Swapping residues in a nanobody against a Streptomyces ricin B lectin domain protein

The starting design was a 124-residue nanobody (VHH) with no well-defined way of sitting on its target, a ricin B lectin domain-containing protein from Streptomyces. Every structure and binding outcome here was computed, and none was measured.

Target sequence: MKSTKNMKRLGLSAGALALGFSALVPTSPAQAAAGGTTFHLVNQATGKCLQMDWEGEKITQAKCKNTKKQWWGNWGGKLYSEYNRASWCMAHSGKEKALYARNCSDSQVWGWTSLKPNAKTSIASAKCGYLKVVDGKVKCGKRTGIGSEPGRKKMTWIIKY

Starting nanobody: QVQLVESGGGLVQTGDSLRLSCAASGRTFSDYVMGWFRQAPGKERELVAAINQDGSLTYYADFAKGRFTISRDNAKNMLYLRMSSLKPEDTAVYYCAALEGARGYQRAGAYDYWGQGTQVTVSS

Computed backbone of the complex, before any changes:
Amino acid sequence: MKSTKNMKRLGLSAGALALGFSALVPTSPAQAAAGGTTFHLVNQATGKCLQMDWEGEKITQAKCKNTKKQWWGNWGGKLYSEYNRASWCMAHSGKEKALYARNCSDSQVWGWTSLKPNAKTSIASAKCGYLKVVDGKVKCGKRTGIGSEPGRKKMTWIIKY
Amino acid sequence: QVQLVESGGGLVQTGDSLRLSCAASGRTFSDYVMGWFRQAPGKERELVAAINQDGSLTYYADFAKGRFTISRDNAKNMLYLRMSSLKPEDTAVYYCAALEGARGYQRAGAYDYWGQGTQVTVSS
């Protein structure tokens, strides 16, 4: 089995957070992803936004709109929604299964391949794999579309501030 | 809308431990991300530690990791910072602060409410 250190292989989002912030620096992609702000995560295949509801509920996608349920933040690599006052984080329940809103102590760290605004990015957890939408459902697991553009879009996210 | 009062500062010696407290009054303490910041003479105010609304997420500056522990008691509206293995470079005024939401929790400029500060002085 290939190495499961996806955070290291998928970029430096979690590692870059160790550099801290300058109070006078304008928001940058690295600082935004480092917990300096919140963002939408738009799935490239569906055009819909990642959404968190209440504890115990599945992580979903929905038409993008200005709702706290769709404003995500990064706290040390854990992904929370402003709707839950940063109390619940996105957590996987195993490969190719649904994700859920769980207490952040029971959630996982997620890595990114790009933190730039509007860039196409992949998001992954070492124990589950890539965040994706398959058949309208949000899951994590194996890469989609090796050698296929439509499949690759299912695991591609666009960060919108 | 929330008032914050720090206590527990003082003069201690290198190697000592000290616990800072922050009493919150007003509404909805449990709705706030809380942070401890410090400011030494001639330096910018810097994050020491932050804790989310229910305590399930904590963050520590590199200098604090392994020596300091942030905690909160929402039933008593209290925030704490336990500091151990104190060094002269930990000498500073320590502030508690409250942030509505969690956006910008690592930056002093994002916090909405501040305490008056409590002085910690660590002698050789």
């Amino acid at each position: 089995m290939k190495s499961t250190k996806n955070m290291k292989r998928l970029g430096l989002s979690a590692g870059a957070l160790a550099l801290g912030f300058s109070a006078l620096v304008p928001t940058s992609p690295a600082q935004a992803a480092a917990g300096g702000t919140t963002f939408h995560l738009v799935n490239q295949a569906t055009g819909k936004c990642l959404q968190m509801d209440w504890e115990g509920e599945k992580i979903t996608q929905a038409k993008c709109k200005n709702t706290k349920k769709q404003w995500w933040g990064n706290w040390g690599g854990k992904l929370y929604s402003e709707y839950n006052r940063a109390s619940w984080c996105m957590a996987h329940s195993g490969k190719e299964k649904a994700l859920y809103a769980r207490n952040c102590s029971d959630s996982q760290v997620w890595g990114w391949t790009s933190l730039k605004p509007n860039a196409k990015t992949s998001i992954a957890s070492a124990k589950c794999g890539y965040l994706k939408v398959v058949d309208g459902k949000v899951k994590c697991g194996k890469r989609t579309g090796i050698g296929s553009e439509p499949g690759r879009k299912k695991m591609t996210w666009i960060i919108k501030y | 809308q929330v008032q914050l009062v720090e206590s527990g500062g003082g003069l201690v010696q290198t190697g000592d431990s000290l616990r800072l407290s922050c009493a919150a009054s007003g509404r909805t303490f449990s709705d706030y991300v809380m942070g401890w910041f410090r400011q030494a003479p001639g330096k910018e105010r810097e994050l020491v530690a932050a804790i989310n609304q229910d305590g399930s997420l904590t963050y520590y500056a590199d200098f604090a990791k392994g020596r300091f522990t942030i905690s909160r008691d929402n039933a008593k509206n209290m925030l704490y910072l336990r500091m151990s293995s104190l060094k002269p470079e930990d000498t500073a005024v320590y502030y508690c602060a409250a942030l509505e939401g969690a956006r910008g929790y690592q930056r002093a400029g994002a916090y909405d409410y501040w305490g008056q500060g409590t002085q910690v002085t660590v002698s050789s």

Residues are numbered sequentially along each chain, without an antibody numbering scheme. Each variant was built on the best design so far, the current lead, and compared with it.

The first variant was S30→G in CDR1, where the serine had no contacts that could be trusted. The swap was predicted to leave affinity about unchanged. Removing the side chain did not settle the binder onto the target, and the starting design remained the lead.

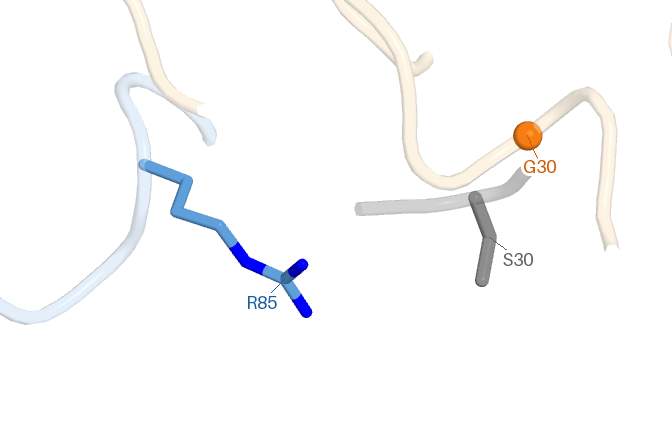
S30→G is shown with the old side chain in gray, the new residue in orange and target R85 in blue. Here and below, any dashes link polar atoms that lie close in one sampled model; only those that persist from model to model count as bonds in the text.

Next came T58→R/Q106→W, in CDR2 and CDR3, where neither original residue had a definite partner. The pair left the modelled hold on the target looser. The placement stayed uncertain, so contacts could not explain the loss, and neither swap could be blamed alone.

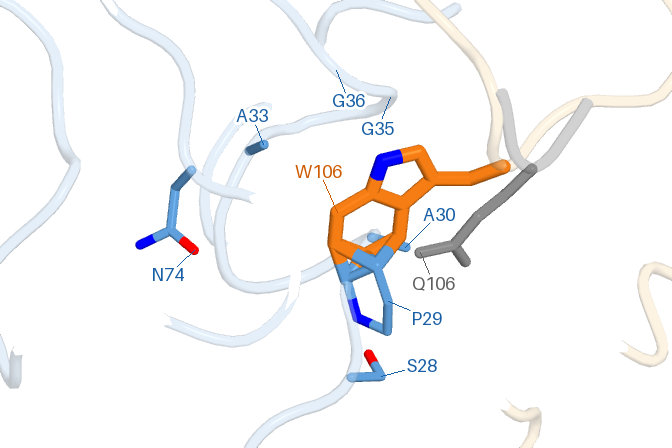
Q106→W is shown with target residues including A33, G35, G36 and N74.

L57→F put an aromatic ring in place of a CDR2 leucine whose contacts were likewise unresolved. Compared with the current lead, it was predicted to reduce affinity. Again no reliable arrangement emerged to show why, and the swap was dropped.

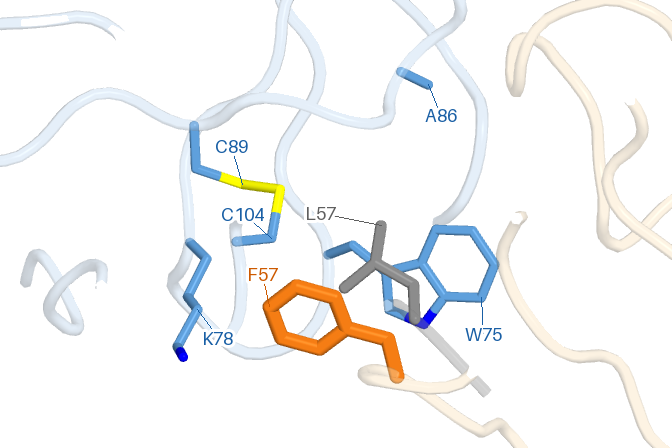
L57→F is shown with target W75, K78, A86, C89 and C104.

L57→M replaced the same leucine with methionine. Relative to the current lead, predicted affinity rose, and the swap was carried forward. The binder now had a defined position, with M57 against target W75, K78, A86, C89 and C104. A flexible, unbranched side chain may have fitted this largely nonpolar patch more readily than branched leucine or rigid phenylalanine, at least in this background.

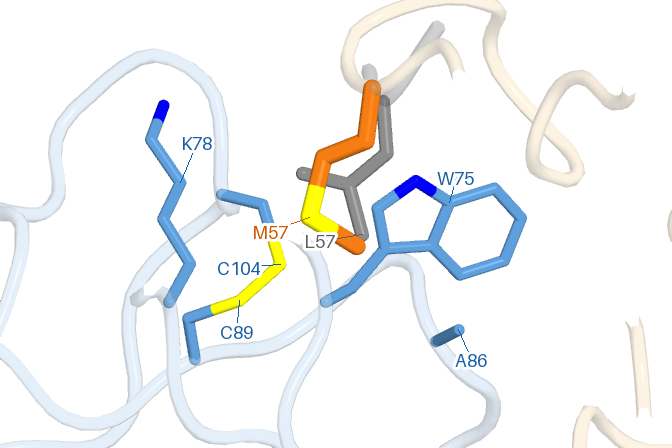
L57→M is shown with target W75, K78, A86, C89 and C104.

Q53→R/Q106→L changed two glutamines. In CDR2, Q53 had hydrogen-bonded to the backbone of target A86, while Q106 lay against target G35 and bonded to its backbone. The double swap severely compromised predicted affinity and was discarded. The binder lost its defined placement. Leucine cannot make a side-chain hydrogen bond, and arginine adds length and charge, so either or both could have been responsible.

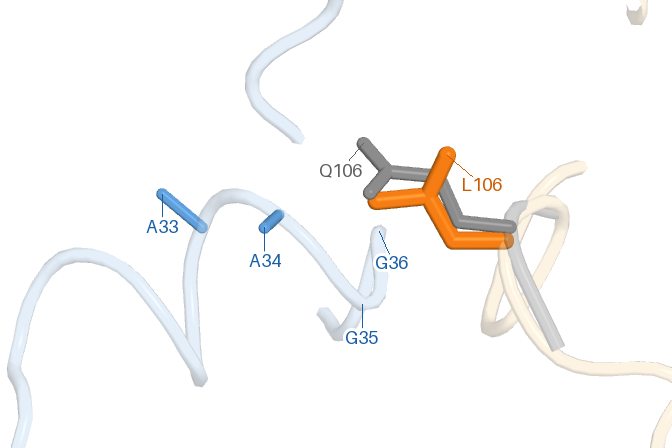
Q106→L is shown with target A33, A34, G35 and G36, the variant overlaid on the earlier design's pose.

R103→N shortened a CDR3 residue that had rested against target T37 and T38 and hydrogen-bonded to T38. It made the computed hold tighter, giving a new lead. N103 kept the packing and bond with T38, added a bond to that residue's backbone, and used its own backbone to bond to target E82. Elsewhere, binder D54 bonded to target S87, M57 reached target Y80, and R107 bonded to the backbone of target A34. The compact amide probably let the loop seat more closely.

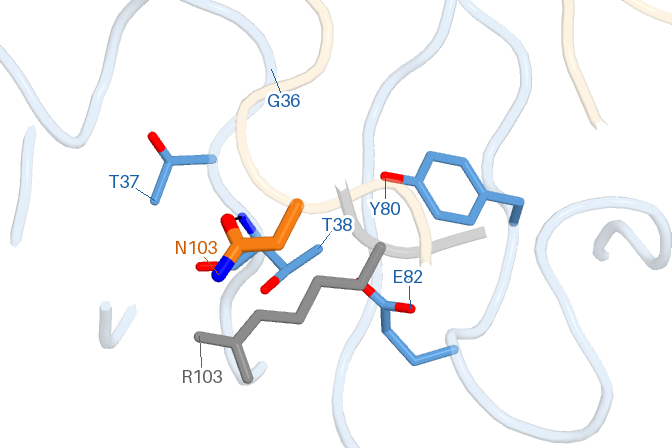
R103→N is shown with target G36, T37, T38, Y80 and E82.

N52→L replaced a CDR2 asparagine that touched target W75 and hydrogen-bonded to the backbone of A86. Against the current lead, it was predicted to reduce affinity sharply. Leucine contacted target W75, A86 and S87, and binder Y105 gained a bond to the backbone of target N74, but the A86 bond disappeared, as did the one from binder D54 to S87. Extra nonpolar contact apparently could not replace that polar anchoring, so N52 stayed.

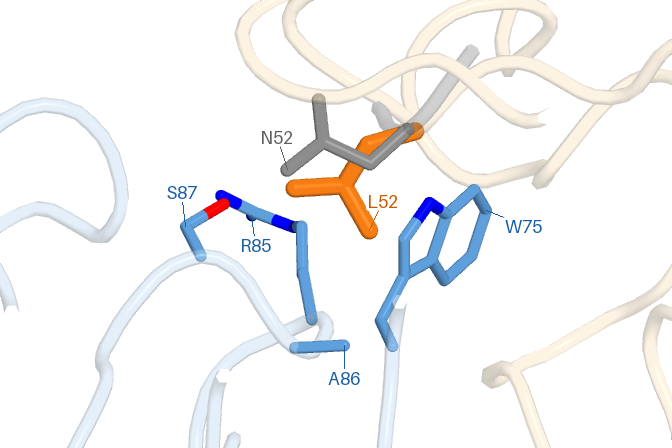
N52→L is shown with target W75, R85, A86 and S87.

S30→Q returned to the CDR1 serine, which now just grazed target R85. Predicted affinity was neither raised nor lowered appreciably, and the lead stood. Glutamine also only brushed R85, suggesting, as the glycine result had, that this position contributed little.

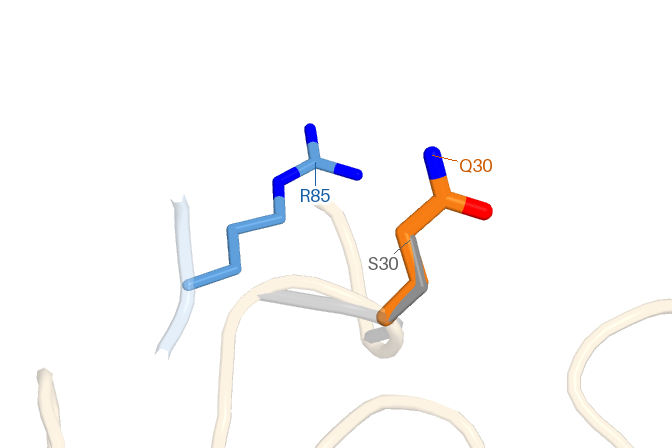
S30→Q is shown with target R85, the old binder overlaid on the new pose.

M57→L restored the original leucine where methionine lay against target W75, K78, Y80, C89 and C104. The reversal largely spared predicted affinity, and the lead kept methionine. Leucine retained W75, K78 and C104. Binder Q53 gained a bond to the backbone of target R85, while D54 lost its bond to target S87. Methionine's earlier advantage thus seemed to depend on context, perhaps mattering less once R103→N helped to seat the binder.

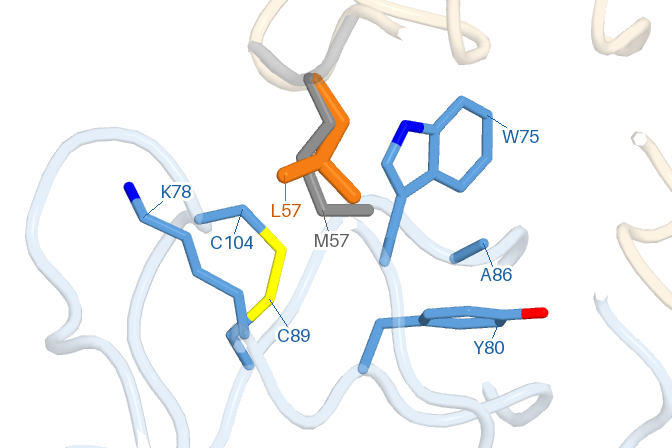
M57→L is shown with target W75, K78, Y80, A86, C89 and C104, the old binder overlaid on the new pose.

D31→T replaced a CDR1 aspartate that formed a salt bridge with target R85. It left the modelled hold about as it was and was not adopted. Threonine made only glancing contact with R85. The bridge was presumably worth little overall, as is common when water competes for charged groups.

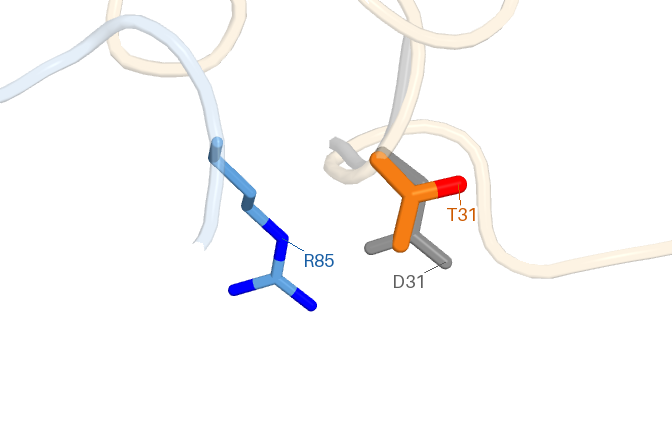
D31→T is shown with target R85.

Q53→P changed the CDR2 glutamine that, in the current lead, leaned on target R85. It was predicted to enhance affinity and was kept. Proline still touched R85, but the binder shifted, bringing its D31 and A102 against that arginine too and losing the bond from D54 to target S87. Proline restricts the backbone and may have favored a loop shape that fitted better around R85.

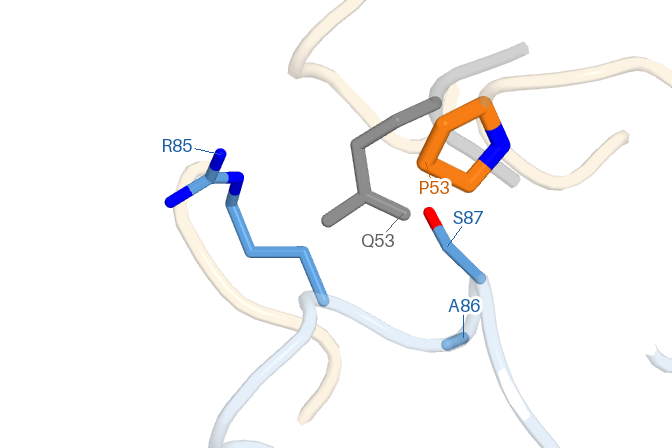
Q53→P is shown with target R85, A86 and S87.

Then came V33→I/D54→P. V33 in CDR1 had touched target W75, and D54 in CDR2 had by now formed a hydrogen bond to the target's N103. Relative to the current lead, expected affinity was raised, and both swaps were carried forward. I33 reached target A86 as well as W75, and P54 lay against target S87. Binder A102 gained contact with target E82, and binder N103 with target R9. Fuller packing and a stiffer CDR2 were both plausible causes, but neither swap was tested alone.

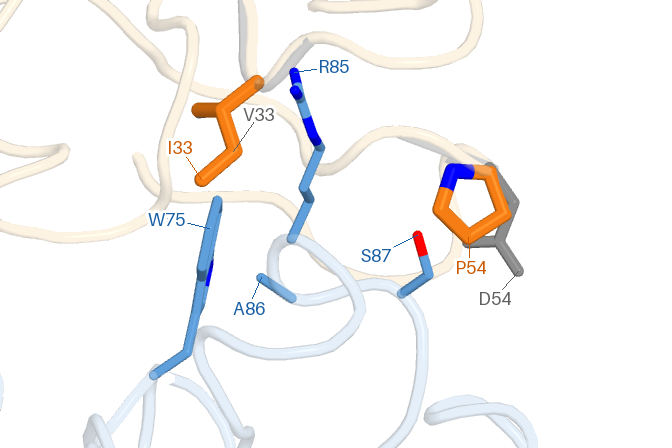
V33→I/D54→P is shown with target W75, R85, A86 and S87, the old binder overlaid on the new pose.

A102→P altered a CDR3 alanine that sat against target Y80, E82 and R85 and bonded to Y80 through its backbone. The swap compromised predicted affinity and was dropped. Proline kept those neighbors and added target A86, but the hydrogen bond vanished, and binder M57 lost touch with Y80. Proline has no backbone NH to donate, which was the likely problem.

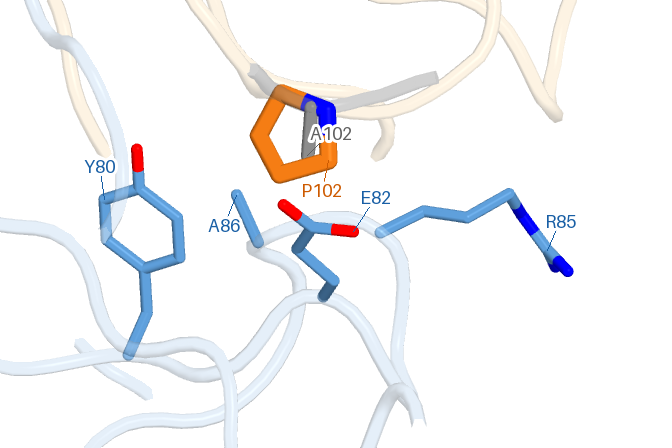
A102→P is shown with target Y80, E82, R85 and A86, the old binder overlaid on the new pose.

G109→Y added a large ring at a CDR3 position that had scarcely reached target T4. The computed hold stayed much as it was, and so did the lead. Tyrosine met target K8, and binder Y105 gained contact with target Y80. These additions brought no clear benefit, and the contacts alone did not explain why.

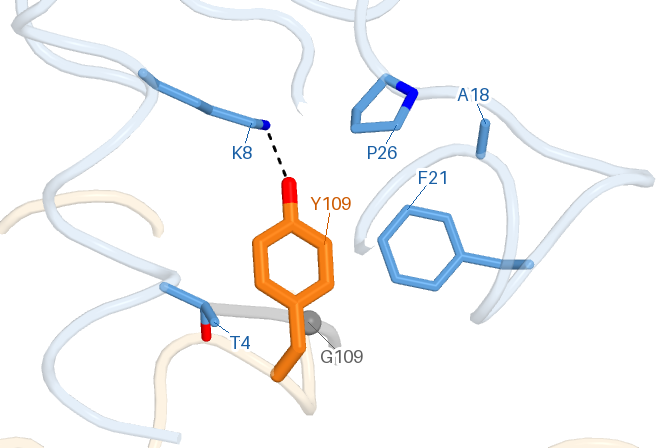
G109→Y is shown with target T4, K8, A18, F21 and P26.

G101→S changed a CDR3 glycine in faint contact with target R85. Compared with the current lead, it was predicted to roughly preserve affinity. Serine found no consistent partner, so its hydroxyl probably had little to offer, and glycine was retained.

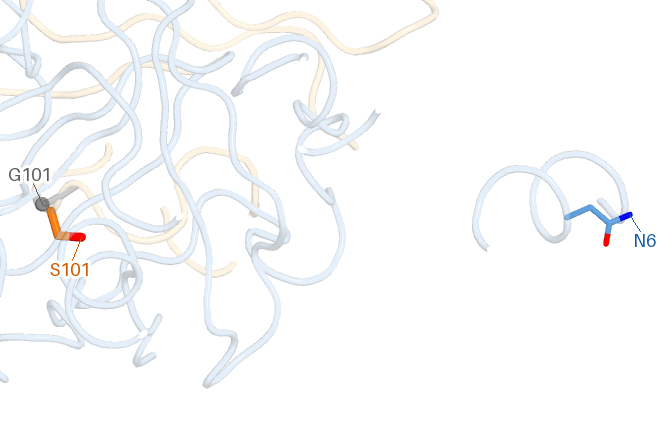
G101→S is shown with target N6.

The best design overall carried V33→I/Q53→P/D54→P/L57→M/R103→N. It was predicted to bind far better than the start, with a confidently modelled interface.

Final nanobody: QVQLVESGGGLVQTGDSLRLSCAASGRTFSDYIMGWFRQAPGKERELVAAINPPGSMTYYADFAKGRFTISRDNAKNMLYLRMSSLKPEDTAVYYCAALEGANGYQRAGAYDYWGQGTQVTVSS

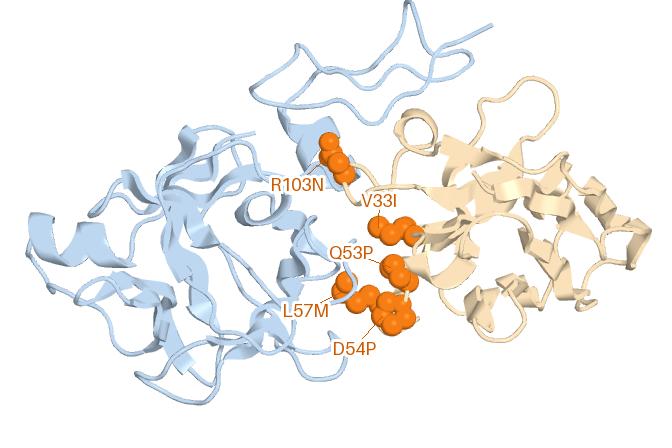
The whole final complex is shown with the target in pale blue, the binder in pale orange and the side chains that differ from the start as orange spheres.

Taken together, the predictions favored a binder that surrounded target W75, here with I33, A50, N52, M57, Y59 and Y105, plus a backbone hydrogen bond from T58. Binder position 57 suited a nonaromatic hydrophobic side chain, with methionine helping early and leucine doing about as well later. Position 52 favored a small amide able to bond to the backbone of target A86. Along the target's R85 to S87 loop, proline was favored at binder position 53, and proline at 54 in combination with isoleucine at 33.

In CDR3, the predictions favored close hydrogen bonding: alanine at 102 with its backbone available to target Y80, a short amide at 103 for target T38, and G104, Q106 and R107 running along target G35 to T37. They argued against leucine at binder position 52, phenylalanine at 57, proline at 102, and the pairs T58→R/Q106→W and Q53→R/Q106→L. The swaps tried at 30, 31, 101 and 109 made little predicted difference.